The target is a polymerase nucleotidyl transferase domain-containing protein from the Parcubacteria group.

Target sequence: MSEKEKTSQIIKETLIKNGADFVALFGSFARGNEKAGSDVDILVNFKKPISLFDHAGIEIDLENKTGRKVDLVTEKSLSKYMRPFIMNELVTLYEGR

Starting nanobody, numbered sequentially along the chain: QVQLQESGGGLVQPGGSLRLSCAASGFTVSDHTMSWVRQAPGEGREWVSSIRGNSGKTYYADSVKGRFTIARDNVKNTLYLLMDSLKSDDTAVYYCAKPATYYPGVEPRTYWGQGTQVTVSS

In silico complex, binder last:
Amino acid sequence: MSEKEKTSQIIKETLIKNGADFVALFGSFARGNEKAGSDVDILVNFKKPISLFDHAGIEIDLENKTGRKVDLVTEKSLSKYMRPFIMNELVTLYEGR
Amino acid sequence: QVQLQESGGGLVQPGGSLRLSCAASGFTVSDHTMSWVRQAPGEGREWVSSIRGNSGKTYYADSVKGRFTIARDNVKNTLYLLMDSLKSDDTAVYYCAKPATYYPGVEPRTYWGQGTQVTVSS
Repeated sequence: MSEKEKTSQIIKETLIKNGADFVALFGSFARGNEKAGSDVDILVNFKKPISLFDHAGIEIDLENKTGRKVDLVTEKSLSKYMRPFIMNELVTLYEGR
Repeated sequence: QVQLQESGGGLVQPGGSLRLSCAASGFTVSDHTMSWVRQAPGEGREWVSSIRGNSGKTYYADSVKGRFTIARDNVKNTLYLLMDSLKSDDTAVYYCAKPATYYPGVEPRTYWGQGTQVTVSS
């Protein structure tokens, strides 16, 4: 299993446990040009609203498990200026039923 | 084999309406996020709208919000873009896309249709 596959599986499992109903990658991981030190950019939606403390806790947990800096962006917080660019490059990890 | 085939484009006057269709085969449309993306002459691709898989939540670029509606028909396995109040700035080739989905052991890739031309002119 490649490092990208391991990282993707960790992200998927962790976020599902935390109530996510949609998880996708964007940025260098989505484009396939990530480097050893690259951040992981994640677009997520949670079924229930989460607090800022929960959000930060999930980011820290993901960073500990993946060994990489994580930028965890909720769909609600996605800037309208960035949305067109991000939506063009998503790689979906999980789509809940 | 994933295939996407767009239709419904054409020439319309400003203020007019069109319905674009994207017939999908090789996968179930309602299981995946689906998108419409457009490309005007000499421009890069511009995301237009998406609909999430099972939830059906919809998203729109600010430039089309309130005028365009993304929809799907699960019986026909078809994605739609209902376009109202068309403007000259909407002139472009419109593509439907199945964004890349991660599966263990499979390299993710985006699938595109061939595109359908929409031209809005007076």

All structures and binding outcomes here are computed predictions, not laboratory measurements.

## Trial 1: Two loops

What comes of editing the binder from N to L at position 54 and P to V at position 108? In CDR2, N54 hydrogen-bonds to the backbone of target G96; in CDR3, P108 rests against target V91.

Predicted affinity falls, and the starting nanobody remains the working design. No reliable bound structure emerges to explain why.

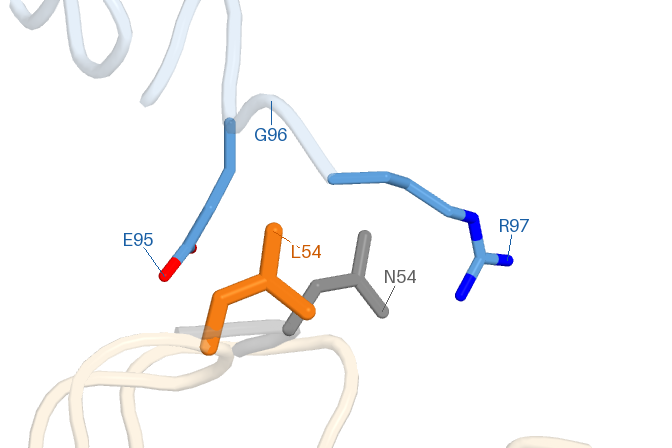
N (gray) to L (orange) at position 54, with target E95, G96 and R97 (blue). Here and below, any dashes link polar atoms that lie close in one sampled model; some don't hold up in repeat predictions, and the text doesn't count them.

## Trial 2: A branch and a charge

How about N to I at position 54, with T to E at position 101? N54 bonds to target G96, while T101 grazes target V91 and T92.

Predicted affinity holds about level, so neither edit stays. I54 lies against target G96 and R97, but E101 approaches target E95, where repulsion may cancel any benefit.

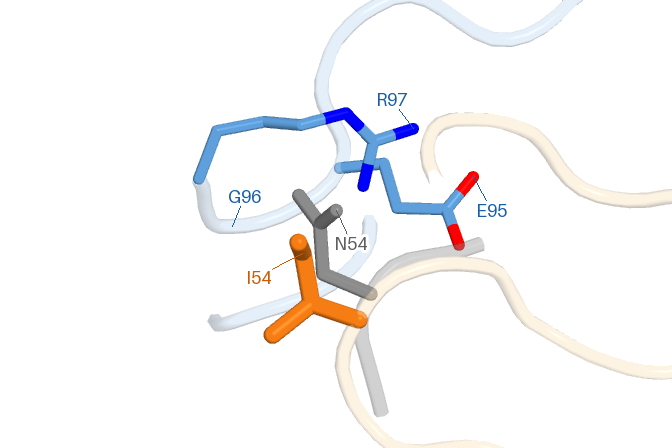
N to I at position 54, beside target E95, G96 and R97.

## Trial 3: Arginine and leucine

What follows from K to R at position 57 and P to L at position 99? K57 has no stable partner, and P99 only brushes target L90.

This variant is predicted to bind better and becomes the working design. R57 forms a salt bridge with target E75, while L99 skims target M87, N88 and L90. Target E95 trades its bonds to binder T33 for bonds to binder R52 and N54. Better charge pairing may be responsible.

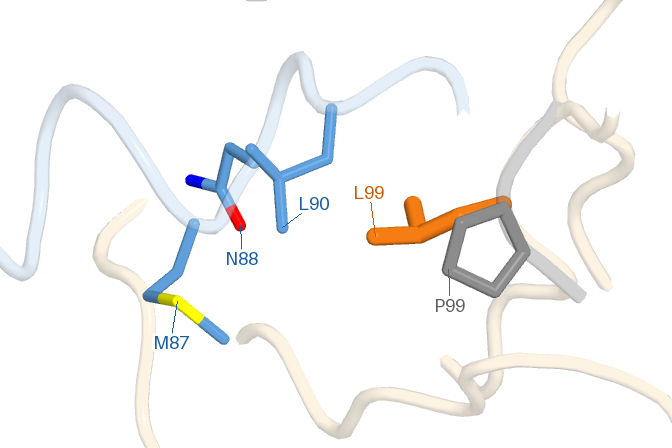
P to L at position 99, near target M87, N88 and L90.

## Trial 4: Moving a ring

Can CDR3 take A to F at position 100 and Y to N at position 102? Both original residues make backbone-to-backbone hydrogen bonds with target T92. A100 also contacts target V91, and Y102 contacts target S8 and L93.

Predicted affinity falls sharply, and both edits are dropped. With no dependable pose, crowding at 100 and lost packing at 102 remain guesses.

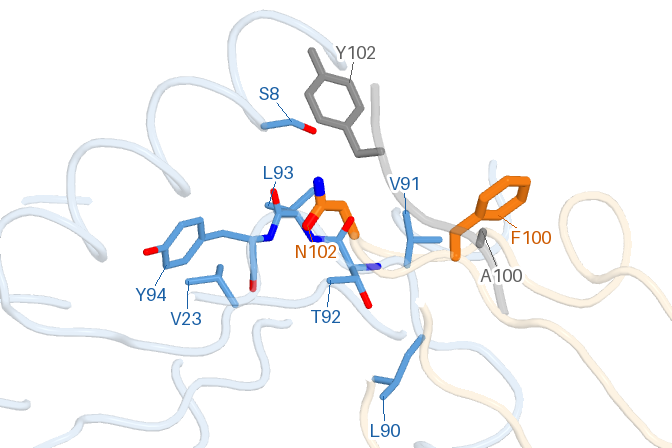
A to F at position 100 and Y to N at position 102, overlaid on the earlier pose near target S8, V91, T92 and L93.

## Trial 5: Glutamine and proline

What about N to Q at position 54 and A to P at position 100? N54 now bonds to target E95; A100 meets target V91 and T92.

The pair is expected to help and joins the working design. Q54 still contacts target E95, P100 preserves alanine's contacts, and binder L99 and T101 settle against target L90 and T92. Proline restricts the backbone and may hold CDR3 in its binding shape, though its contribution isn't isolated.

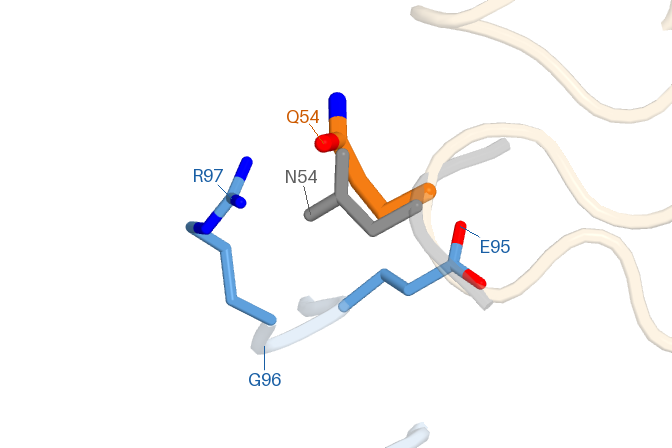
N to Q at position 54, with target E95, G96 and R97.

## Trial 6: Larger side chains in CDR2

How do G to L at position 53 and S to R at position 55 fare? Both original residues hydrogen-bond to target E95.

The variant is predicted to bind worse and is set aside. L53 touches target T92 and E95, but R55 scarcely reaches target D21 and R97. Binder positions 53 to 55 lose their hydrogen bonds to target E95, perhaps because the bulk displaces the loop.

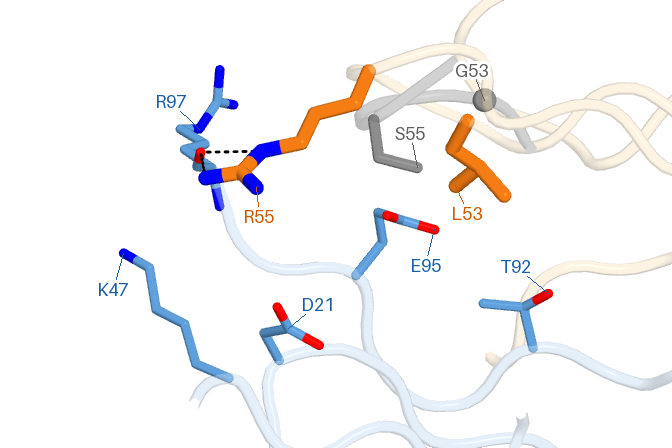
G to L at position 53 and S to R at position 55, near target D21, T92, E95 and R97.

## Trial 7: Either side of Y102

Do T to V at position 101 and Y to E at position 103 matter? T101 leans on target T92, while Y103 has no lasting contact.

Predicted affinity rises, and both edits carry forward. The contacts don't explain it: V101 hardly meets target T92, E103 finds no partner, and binder G53 loses its bond to target E95.

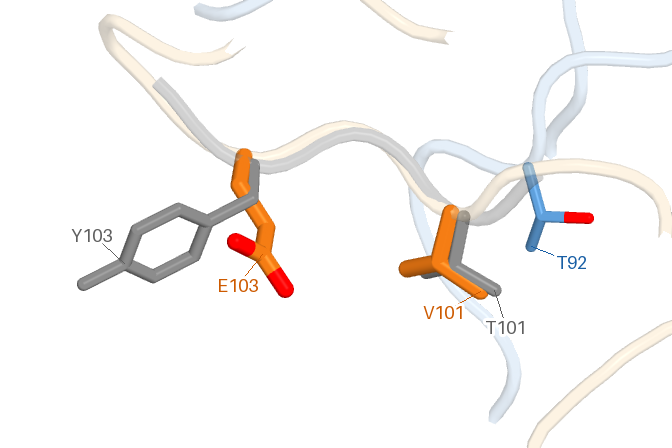
T to V at position 101 and Y to E at position 103, with target T92.

## Trial 8: Two prolines

What happens with P to S at position 100 and P to N at position 104? P100 engages target V91 and T92; P104 grazes target E5.

The edits are expected to reduce affinity greatly and are discarded. No trustworthy pose results, possibly because CDR3 becomes too flexible without these rings.

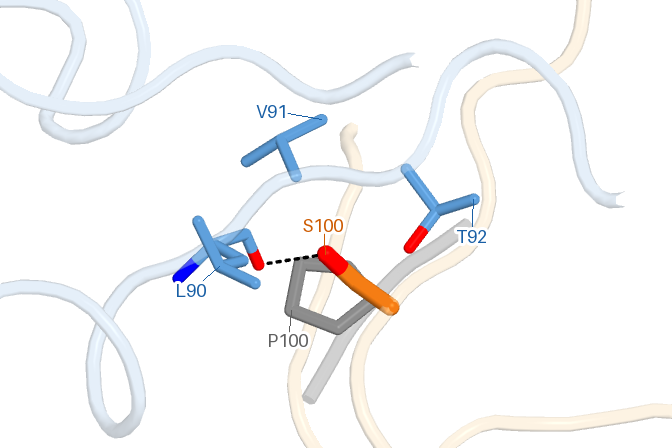
P to S at position 100, beside target L90, V91 and T92.

## Trial 9: Aromatic side chains

Where do S to F at position 50 and Y to W at position 59 lead? S50 lightly touches target M87. Y59 hydrogen-bonds to target E75 and lies against target R83 and M87.

This variant is predicted to bind far worse, so the working design stands. F50 presses on target M87, and W59 meets target E75, L78 and R83 without tyrosine's hydrogen bond. That loss, or crowding, may outweigh bonds gained elsewhere.

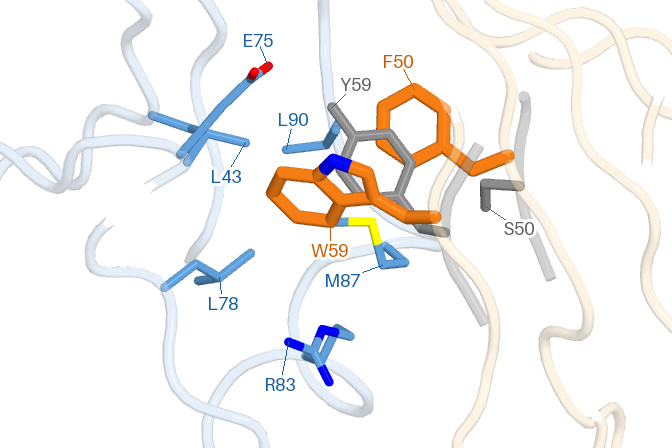
S to F at position 50 and Y to W at position 59, near target E75, L78, R83 and M87.

## Trial 10: The ends of CDR3

What do L to N at position 99 and P to I at position 108 do? L99 sits against target L90, and P108 against target V91.

Predicted affinity falls steeply, and neither is kept. I108 retains the contact, while N99 instead bonds to the backbone of target M87. Losing nonpolar packing or proline's rigidity could be the cost.

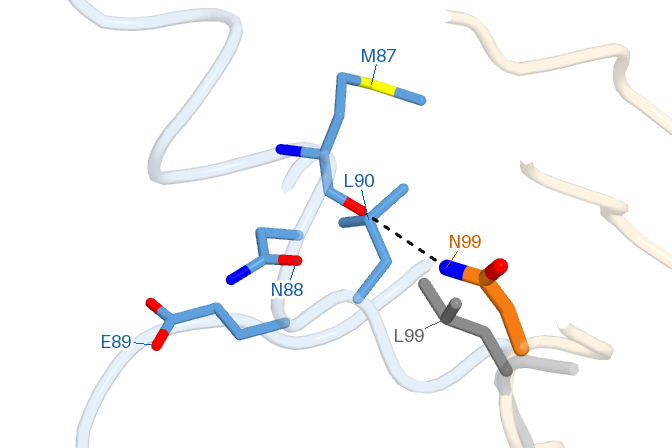
L to N at position 99, with target M87, N88, E89 and L90.

## Trial 11: Glycine and tyrosine

How does the binder respond to S to G at position 55 and R to Y at position 57? The S55 backbone bonds to target E95, and R57 forms a salt bridge with target E75.

Together they are expected to enhance affinity, giving a new working design. Yet G55 has no steady partner, Y57 merely brushes target D21, and binder Q54 lets go of target E95. The contacts leave this gain unexplained.

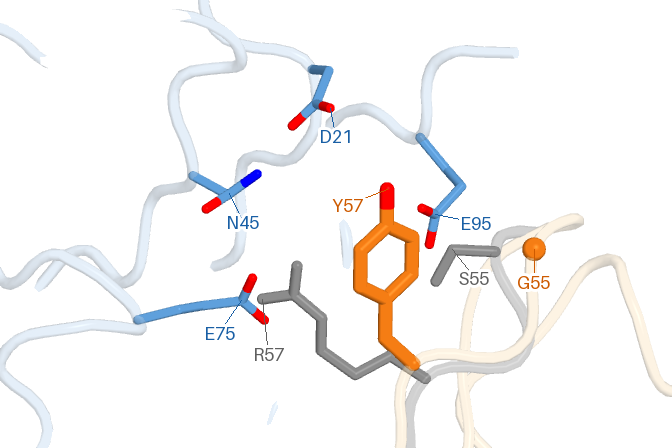
S to G at position 55 and R to Y at position 57, near target D21, N45, E75 and E95.

## Trial 12: Redistributing bulk

What of Q to W at position 54 and Y to I at position 59? Q54 now just reaches target R97; Y59 bonds to target E75 and contacts target M87.

The pair is expected to hurt badly and is dropped. W54 gains contacts with target G96 and R97, but I59 only skims target E75 and R83. As in trial 9, tyrosine's hydroxyl may be missed.

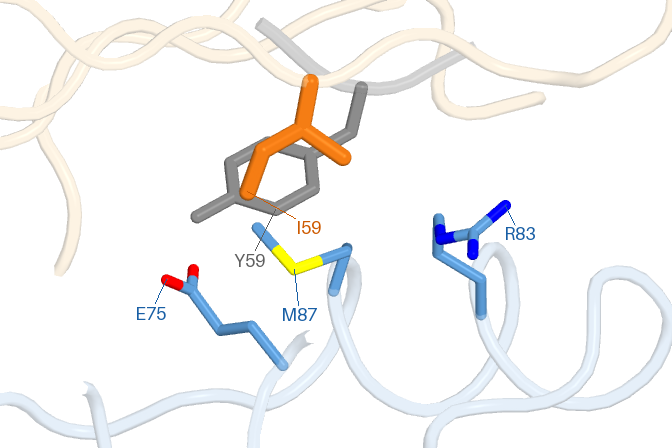
Y to I at position 59, beside target E75, R83 and M87.

## Trial 13: Small polar residues

How do S to D at position 50 and Y to T at position 102 play out? S50 grazes target M87, while Y102 engages target S8, T92 and L93.

Predicted affinity falls a long way, leaving the working design unchanged. There is no reliable pose, but burying a charge or removing the ring could be costly.

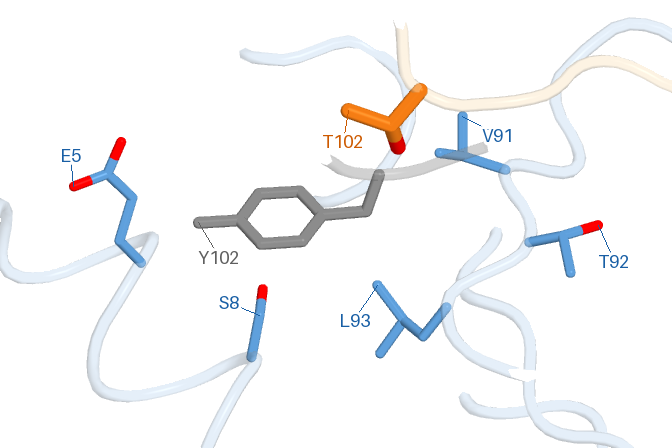
Y to T at position 102, with target S8, T92 and L93.

## Trial 14: Phenylalanine and leucine

What changes with Y to F at position 102 and G to L at position 105? Y102 lies against target S8 and L93 and bonds to target T92; G105 brushes target E5.

The variant is predicted to bind about equally well and isn't adopted. F102 keeps tyrosine's contacts and adds target E5, to which the L105 backbone also bonds. The hydroxyl at 102 therefore looks dispensable.

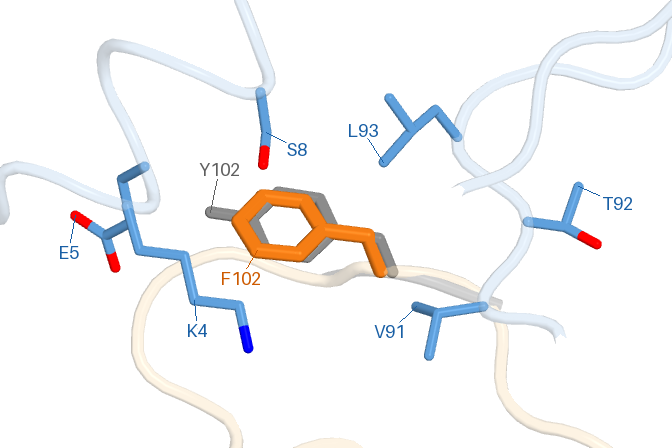
Y to F at position 102, near target E5, S8, T92 and L93.

## Trial 15: Two tryptophans

What results from R to W at position 52 and Y to W at position 102? R52 rests on target F22 and forms salt bridges with target E75 and E95. Y102 contacts target S8, T92 and L93.

These edits are expected to reduce affinity severely and are left behind. No convincing complex emerges. Tryptophan cannot replace arginine's charge and may be oversized at 102.

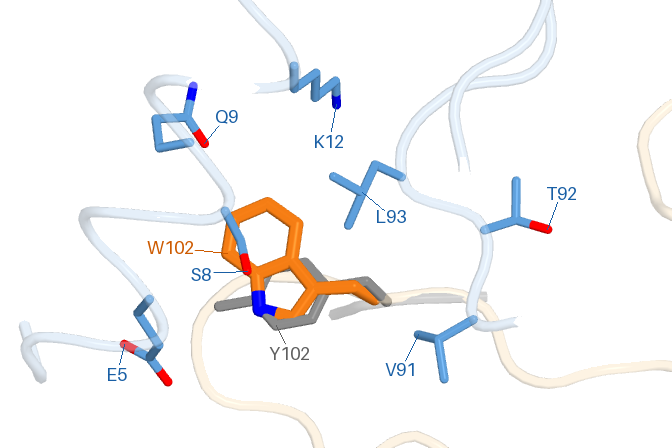
Y to W at position 102, among target S8, Q9, K12 and L93.

## Trial 16: Branched side chains

How about S to L at position 50 and L to I at position 99? S50 hardly touches target M87, and L99 lies against target L90.

The variant is predicted to bind much worse and is discarded. L50 contacts target M87 and I99 keeps target L90, but binder R52 switches a salt bridge from target E95 to D21. Extra bulk at 50 may disturb its neighbors.

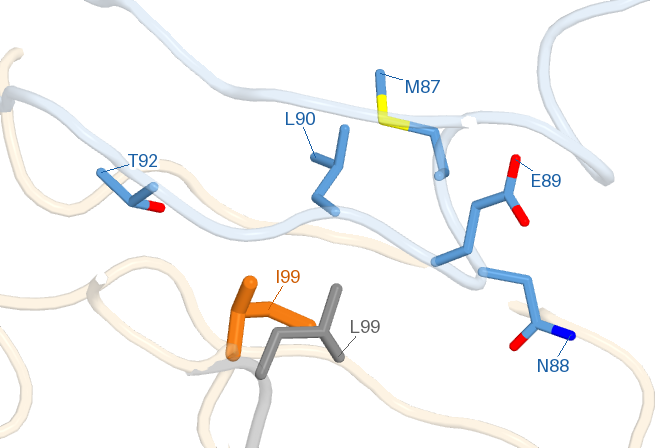
L to I at position 99, with target M87, L90 and T92.

## Trial 17: Aspartate and glycine

What is the effect of R to D at position 52 and Y to G at position 59? R52 engages target F22, E75 and E95; Y59 engages target E75 and M87.

Predicted affinity falls heavily, and the working design stays. The pose is uncertain, but aspartate probably repels the target's glutamates, and glycine has no side chain to offer.

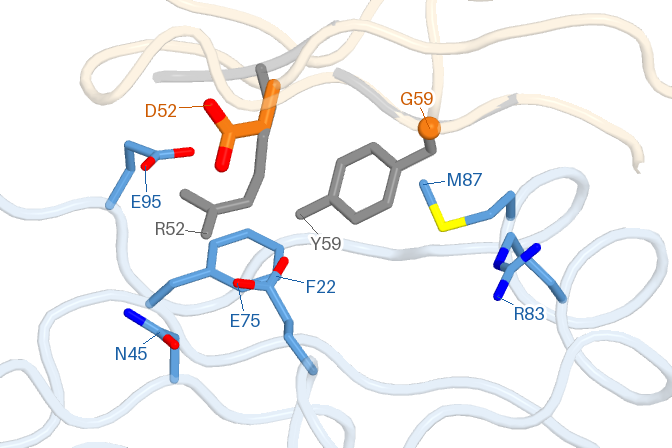
R to D at position 52 and Y to G at position 59, overlaid on the earlier pose near target F22, E75, M87 and E95.

## What the target wants

The best design comes from trial 11 and is predicted to bind far better than the start. It carries Q54, G55, Y57, L99, P100, V101 and E103.

Final sequence: QVQLQESGGGLVQPGGSLRLSCAASGFTVSDHTMSWVRQAPGEGREWVSSIRGQGGYTYYADSVKGRFTIARDNVKNTLYLLMDSLKSDDTAVYYCAKLPVYEPGVEPRTYWGQGTQVTVSS

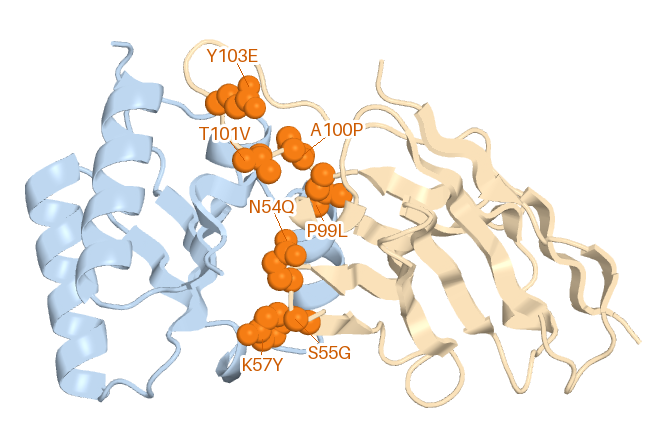
The final complex, with the target pale blue, the binder pale orange and changed side chains as orange spheres.

In CDR2, the predictions favor a positive R52 between target E75 and E95, and Y59 with its hydrogen bond to target E75. In CDR3, they favor nonpolar L99, P100 and P108 against target L90 and V91, backbone pairing with target T92, and tyrosine or phenylalanine at 102 against target S8 and L93. Two unedited framework residues also contribute contacts: W47 on target R83, P84, M87 and N88, and D62 paired with target K80 and R83.

The predictions disfavor variants with larger or charged residues at 50, bulk at 53 and 55, replacements for R52 or Y59, small polar residues or tryptophan at 102, or loss of the prolines at 100 and 108. Because the edits all come in pairs, each single-position preference remains an inference.